Student: The target is YiaG, a DNA-binding transcriptional regulator from Rhodospirillales with an XRE-type helix-turn-helix domain.

Target sequence: MKSSLRERFGPRVQVQGVDRVSSGSAVRILLLPATDAPPRTVDAADALVRRHMTMRQAHRAMTALAETGRAIAELPMVEDRATLEADLAACGITAVPYQAPAQVDVKAIRERTGLSQEDFALRFGLDVATVRNWEQGRSSPDTASRILLAVIARNPEAVQAVLAA

Starting minibinder: MTLVERYYEFMDKALEQAQSDEDFLLLYNLRKISSKMIDQFDAAPEGSPEQKAFEKKYFRFMDLLDKIVENGEPPSDELLALIKEYQNM

Folding the sequences together gives this model.
Amino acid sequence: MKSSLRERFGPRVQVQGVDRVSSGSAVRILLLPATDAPPRTVDAADALVRRHMTMRQAHRAMTALAETGRAIAELPMVEDRATLEADLAACGITAVPYQAPAQVDVKAIRERTGLSQEDFALRFGLDVATVRNWEQGRSSPDTASRILLAVIARNPEAVQAVLAA
Amino acid sequence: MTLVERYYEFMDKALEQAQSDEDFLLLYNLRKISSKMIDQFDAAPEGSPEQKAFEKKYFRFMDLLDKIVENGEPPSDELLALIKEYQNM
Repeated sequence: MKSSLRERFGPRVQVQGVDRVSSGSAVRILLLPATDAPPRTVDAADALVRRHMTMRQAHRAMTALAETGRAIAELPMVEDRATLEADLAACGITAVPYQAPAQVDVKAIRERTGLSQEDFALRFGLDVATVRNWEQGRSSPDTASRILLAVIARNPEAVQAVLAA
Repeated sequence: MTLVERYYEFMDKALEQAQSDEDFLLLYNLRKISSKMIDQFDAAPEGSPEQKAFEKKYFRFMDLLDKIVENGEPPSDELLALIKEYQNM
């Protein structure tokens, strides 16, 4: 039977925990390096655990940041976004909100293209009845549709490039 | 691969292989201690005897830790003294 590392070290080594905040809201953030210098990932992991990530989850986020240059963190309890951002900035990490657009104005997006509902649907690979229902308020775009509509509003050529052979 | 890179890889592997949260937290606490040694190294004047002493302490700490993790040895009194020194910083 293998001994655990905890058993090998015995009571002479105390494992220190991280004091977690007692209240706050769940947030999802994108973590990016703030500078070209390596971030202080050990201190950053503690800041994430203080907002109720497990240490294993925080370590995985820091590993992703180091390996790919970005990480997504799901924080169960953030007491104050500015304080979180400052703690991470002190570690050389920029924290950015990471959410899909909450609402989009489908009619305004279409009208900026100058297209009718039929031509808009055809050009962007949408069903015309779906576009009509969105504009009439009979239905709302789901998360993926809201992202697509935001891309259409900002860079319609990207969508055209995917649809054109 | 540099010796420092080897020790980072060793620690990441040990954390990935930890089967219990207790072992993971223990390893992470040890990683915090080595991080404090690196902080002392970075804060010391470049090329100074002080900086070299912190570098030697870091390599010794990691070598002692490697023997426990990889070889199953009990922790030495030297390692326990280093842990005690840094846990209250």

Tutor: All the structures and effects we discuss are computed predictions, untested by experiment.

Student: Binder S20, in a loop, grazes target R56, while L26 in helix 2 rests against target L5, F9 and V15. Is the S20T, L26Y variant a weaker or stronger partner?

Tutor: Weaker, the prediction says. T20 makes a backbone hydrogen bond with R56 and Y26 adds target V13, but binder D23 loses its bond to the target's R6 backbone. Tyrosine may be too bulky for this greasy patch, though either swap could be responsible. The start remains our working design.

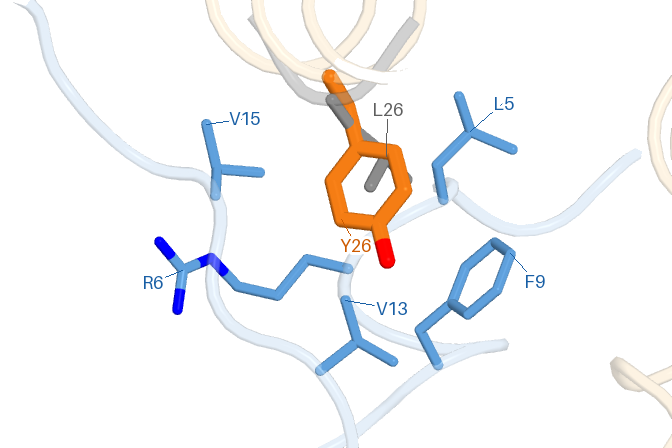
L26Y beside target L5, F9, V13 and V15, with the old side chain gray, the new one orange and target residues blue. Throughout, dashed lines are the polar contacts of just the one model drawn; the text goes by what most predictions agree on, which may be fewer bonds.

Student: Binder I68 in helix 3 touches target F9 and makes a backbone bond with R8. Q87 in helix 4 bonds to the target's Q14 backbone and leans on Q16. If I introduce I68V and Q87R, does binding go down?

Tutor: No, predicted binding holds steady, and neither is kept. Both new residues preserve those contacts, with V68 also nestling against R8. Backbone bonds can survive a change of side chain, which may explain the tolerance.

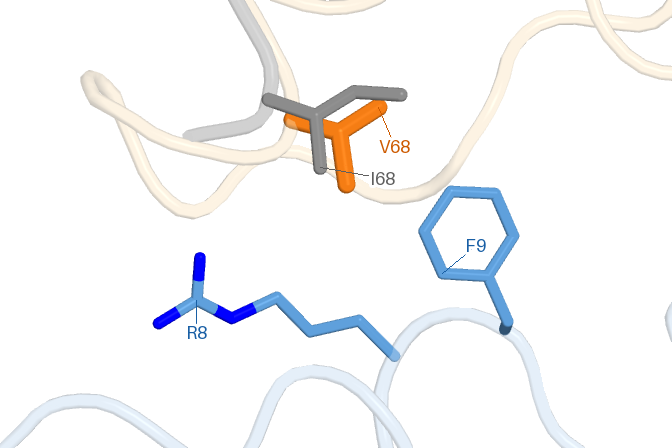
I68V with target R8 and F9.

Student: Binder L79 in helix 4 also touches target F9. Do I68L and L79I together reduce affinity?

Tutor: No, modelled affinity seems steady, so the working design stands. L68 does what isoleucine did. I79 lets go of F9, but binder L80 reaches that ring, perhaps compensating.

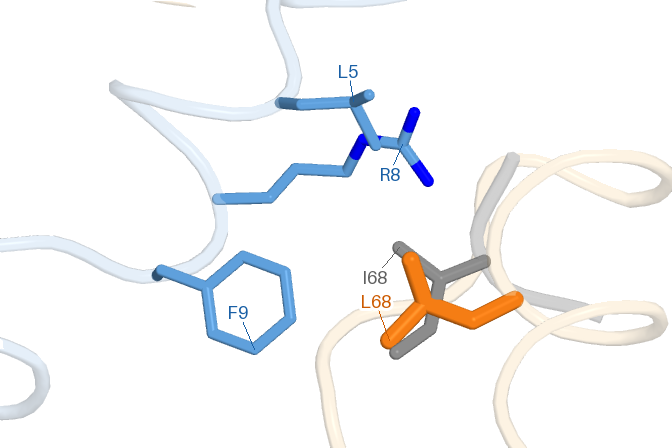
I68L with target L5, R8 and F9.

Student: Could L79I with Q87N, changing the residues against target F9 and Q14 to Q16, cost the binder some grip?

Tutor: No, the computed grip stays as before, and we keep neither. I79 again loses F9, suggesting that contact is dispensable. The shorter N87 still bonds to the Q14 backbone and adds a backbone bond with Q16.

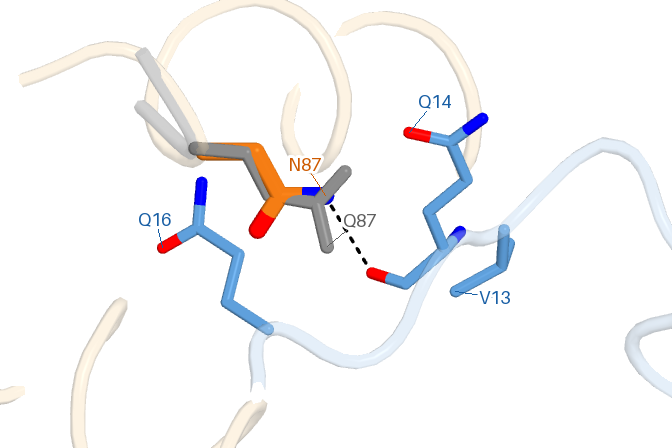
Q87N with target V13, Q14 and Q16.

Student: Binder D39 in helix 2 forms a salt bridge with target R40. Tell me what D39S does to affinity alongside Q87K, at the position touching Q14 and Q16.

Tutor: The pair lowers predicted affinity sharply and is discarded. S39 loses the bridge, K87 keeps the Q14 bond but leaves Q16, and binder S35 parts from target V42. Losing contacts at separate sites may add up, but neither swap can be blamed alone.

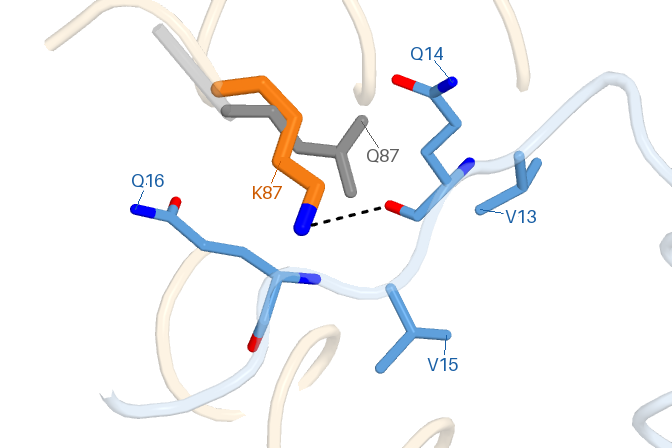
Q87K with target V13, Q14, V15 and Q16.

Student: Binder L64 in helix 3 has no lasting target contact, and N88 in helix 4 only brushes Q16. Do L64F and N88S leave affinity intact?

Tutor: Yes, affinity is predicted to be intact, with no reason to adopt them. Neither new residue engages the target, so these positions probably matter little to the interface.

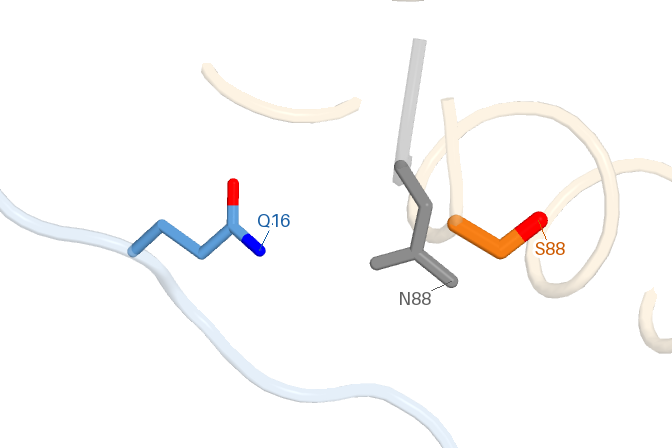
N88S with target Q16.

Student: Binder L26 and I68 both touch target F9. Is the L26I, I68R variant a weaker or stronger partner?

Tutor: Much weaker in the model, so we drop it. I26 keeps F9 but trades target L5 and V15 for R6 and V13. R68 loses F9, and binder D23 loses its bond to the L5 backbone. Branching near the backbone at 26 may fit poorly, or a charge at 68 may suit neither the aromatic ring nor positive R8.

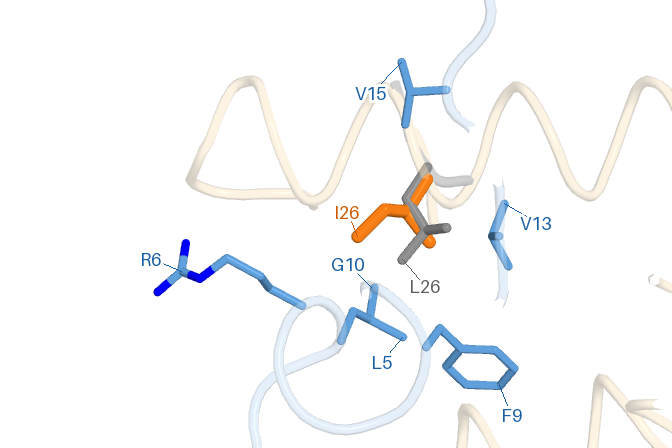
L26I with target L5, R6, F9, V13 and V15.

Student: Binder D23 in helix 2 bonds to the backbone of target L5 and R6, while P75, in a loop, lies against R8 and F9. If I introduce D23L and P75Q, does binding go down?

Tutor: Yes, predicted binding drops steeply, and the pair is rejected. The model cannot place this variant reliably, so its contacts are unknown. Aspartate can cap exposed backbone NH groups at the start of a target helix, which leucine cannot. Losing proline's rigidity might also hurt.

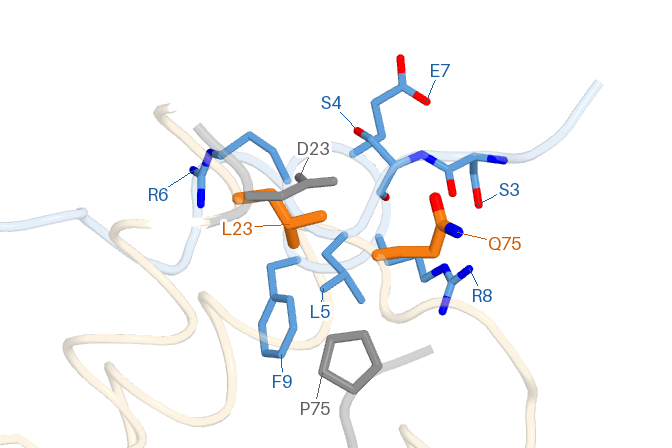
D23L and P75Q laid onto the earlier design's pose, near target L5, R6, R8 and F9.

Student: In helix 4, binder D77 forms a salt bridge with target R12, and L80 presses against the same arginine. Do D77N and L80V reduce affinity?

Tutor: No, computed affinity increases, making this the working design. N77 hydrogen-bonds to R12, and V80 still touches it. Binder L65 gains target F9, while L79 leaves F9 and P75 leaves R8. The smaller valine may let the helices settle differently, but the contacts don't clearly explain the gain.

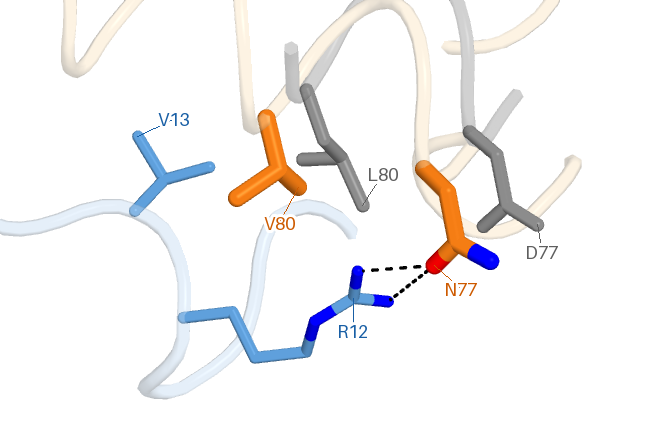
L80V and D77N with target R12 and V13.

Student: In helix 2, binder F24 lies against target M55, R56 and H59. R31 touches target V42 and hydrogen-bonds to H59. Could F24Q with R31L cost some grip?

Tutor: No, the predicted grip tightens greatly, and both swaps join the working design. Q24 bonds to the backbone of M55 and R56, while L31 sits among target V42, A45, D46 and M55. Helix 1 joins in, with binder Y7 on V42, Y8 on H59 and M11 on M55, although binder D21 loses its bridge to R56. Plausibly glutamine satisfies exposed backbone and leucine suits a largely nonpolar patch, but their shares cannot be separated.

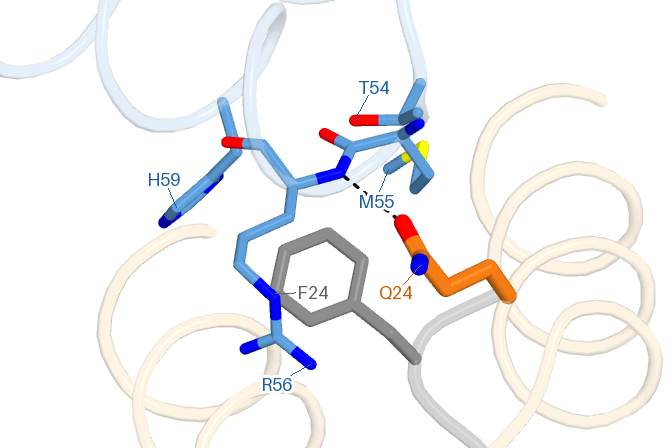
F24Q with target T54, M55, R56 and H59.

Student: Binder D39 bridges to target R40 but also sits near negative D43, and N77 bonds to target R12. Tell me what D39S with N77D does to affinity.

Tutor: It leaves modelled affinity about unchanged, so neither stays. D77 restores the R12 bridge, while S39 gives up both attraction and repulsion, which may cancel. Losing D39 is therefore not always costly, so the earlier drop may reflect Q87K or the different background.

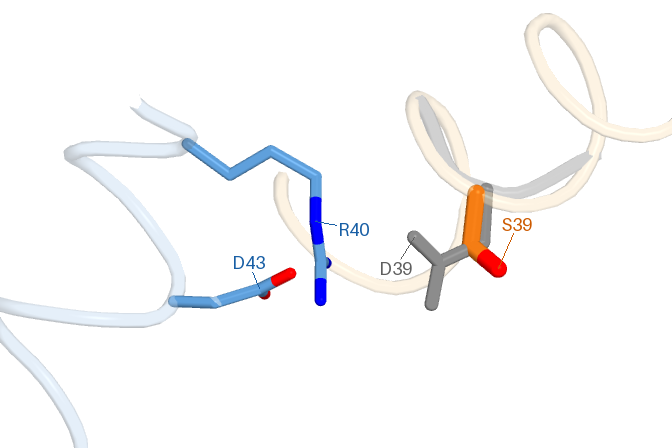
D39S with target R40 and D43.

Student: Binder I68 rests on target R8 and F9, while the terminal M89 has no stable contact. Do I68V and M89L leave affinity intact?

Tutor: Yes, predicted affinity is intact, and the working design stands. V68 preserves the contacts and L89 stays clear of the target. Binder V69 reaches target L5 and P75 reaches V13, without evident benefit.

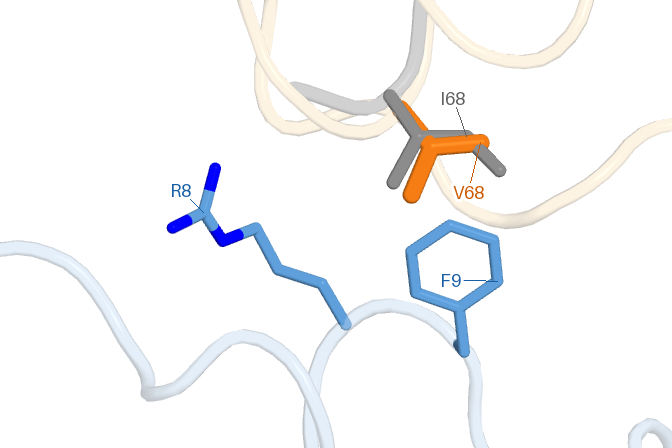
I68V with target R8 and F9.

Student: Now take I68V with N77D, at the positions facing target R8, F9 and R12. Weaker or stronger partner?

Tutor: Apparently neither, by prediction, so it isn't adopted. V68 keeps its packing without the R8 backbone bond, and D77 bridges to R12. Either residue seems acceptable at 77, hinting that L80V mattered in the earlier gain, though it is never tried alone.

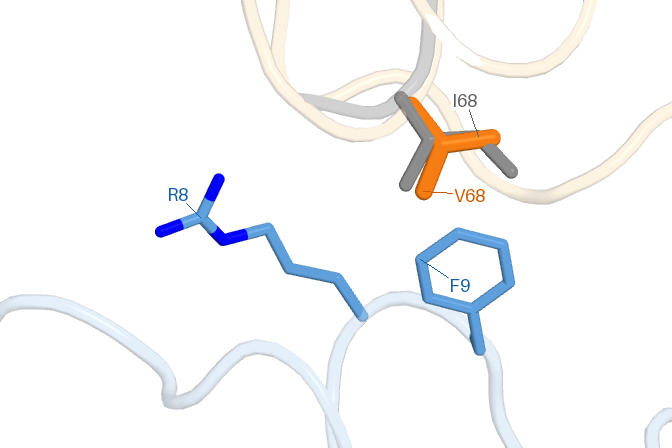
I68V beside target R8 and F9.

Student: In helix 1, binder Y7 touches target V42, while Y8 bonds to target T41 and lies against H59 and M62. If I introduce Y7N and Y8I, does binding go down?

Tutor: Yes, computed binding drops, so the tyrosines stay. N7 loses contact and I8 reaches only target T63. Binder L15 and A18 also release R56, and Q24 loses its M55 bond. The large rings probably help seat helix 1, with Y8 offering a hydroxyl that isoleucine lacks.

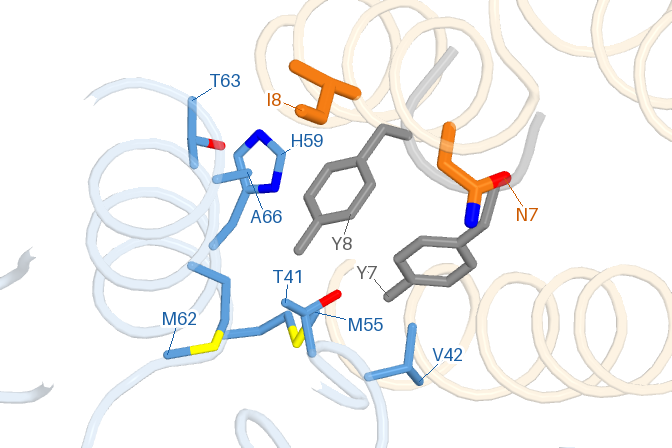
Y8I and Y7N with target T41, V42, H59, M62 and T63.

Student: Binder D23 bonds to the backbone of target L5 and R6, and L26 touches L5, R6, F9 and V15. Do D23W and L26I reduce affinity?

Tutor: Yes, predicted affinity falls a long way, and we keep neither. I26 retains those neighbours, but W23 touches L5 without either backbone bond. Binder Q17 and L27 also lose L5. The missing aspartate cap is the likelier cause, though L26I appears only in variants that fare badly.

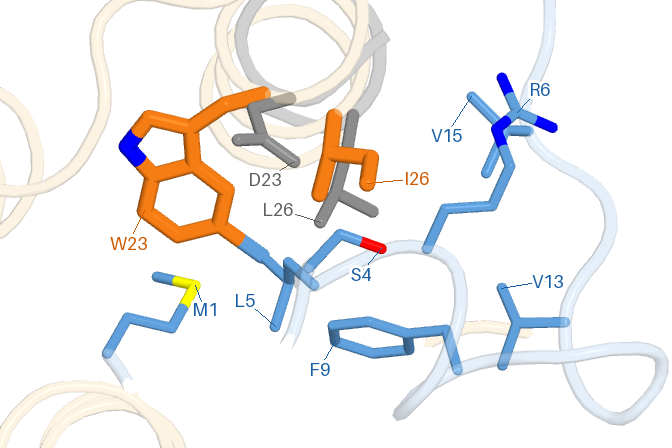
L26I and D23W with target L5, R6, F9 and V15.

Student: Binder N88 now has no persistent target contact, and I68 still meets R8 and F9. Could I68V with N88A cost some grip?

Tutor: No, the expected grip stays as before, and neither is carried forward. V68 keeps its packing but loses the backbone bond, and A88 stays off the target. Both positions seem to tolerate a smaller side chain.

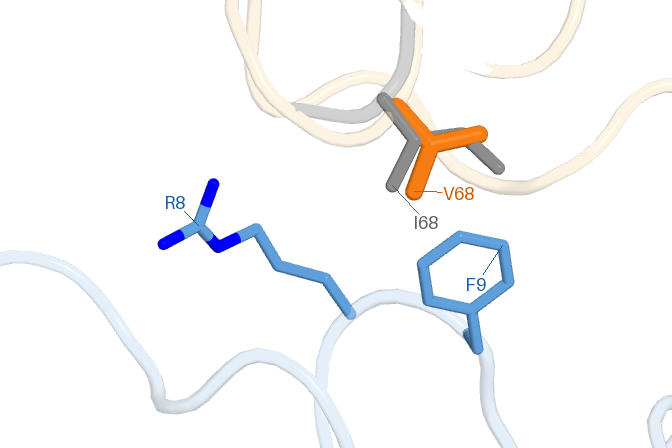
I68V against target R8 and F9.

Student: Which design comes out best overall?

Tutor: The one carrying F24Q, R31L, D77N and L80V. It is predicted to bind far better than the start, with a confidently modelled interface.

Its sequence: MTLVERYYEFMDKALEQAQSDEDQLLLYNLLKISSKMIDQFDAAPEGSPEQKAFEKKYFRFMDLLDKIVENGEPPSNELVALIKEYQNM

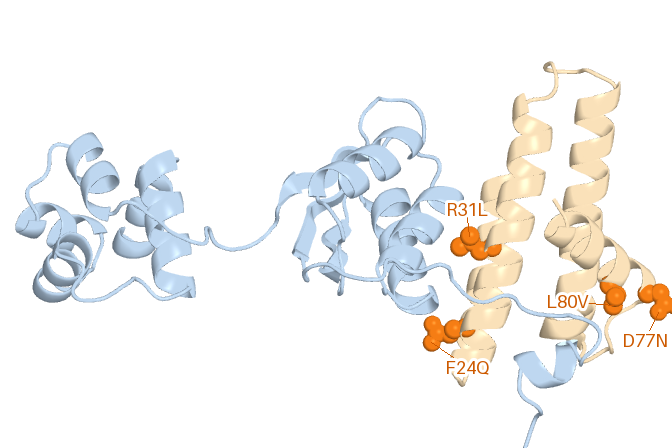
The whole final complex, with the target pale blue, the binder pale orange and side chains that differ from the start as orange spheres.

Student: What does this target want from a binder?

Tutor: The predictions favor nonpolar packing bordered by hydrogen bonds to the target's backbone. Around target L5, R6 and F9, they favor binder D23 as a cap, L26 for packing, and valine, isoleucine or leucine at 68. Across target V42 to H59, they favor Q24 with L31, supported by Y7 and Y8. Target R12 accepts asparagine or aspartate at 77, with valine at 80, and Q14 accepts glutamine, asparagine or arginine at 87. Binder positions 64, 79, 88 and 89 look tolerant.

Since all swaps come in pairs, the warnings are tentative. Avoid hydrophobic replacements for D23, tyrosine or isoleucine at 26, arginine at 68, removing both helix 1 tyrosines at 7 and 8, and combining D39S with Q87K.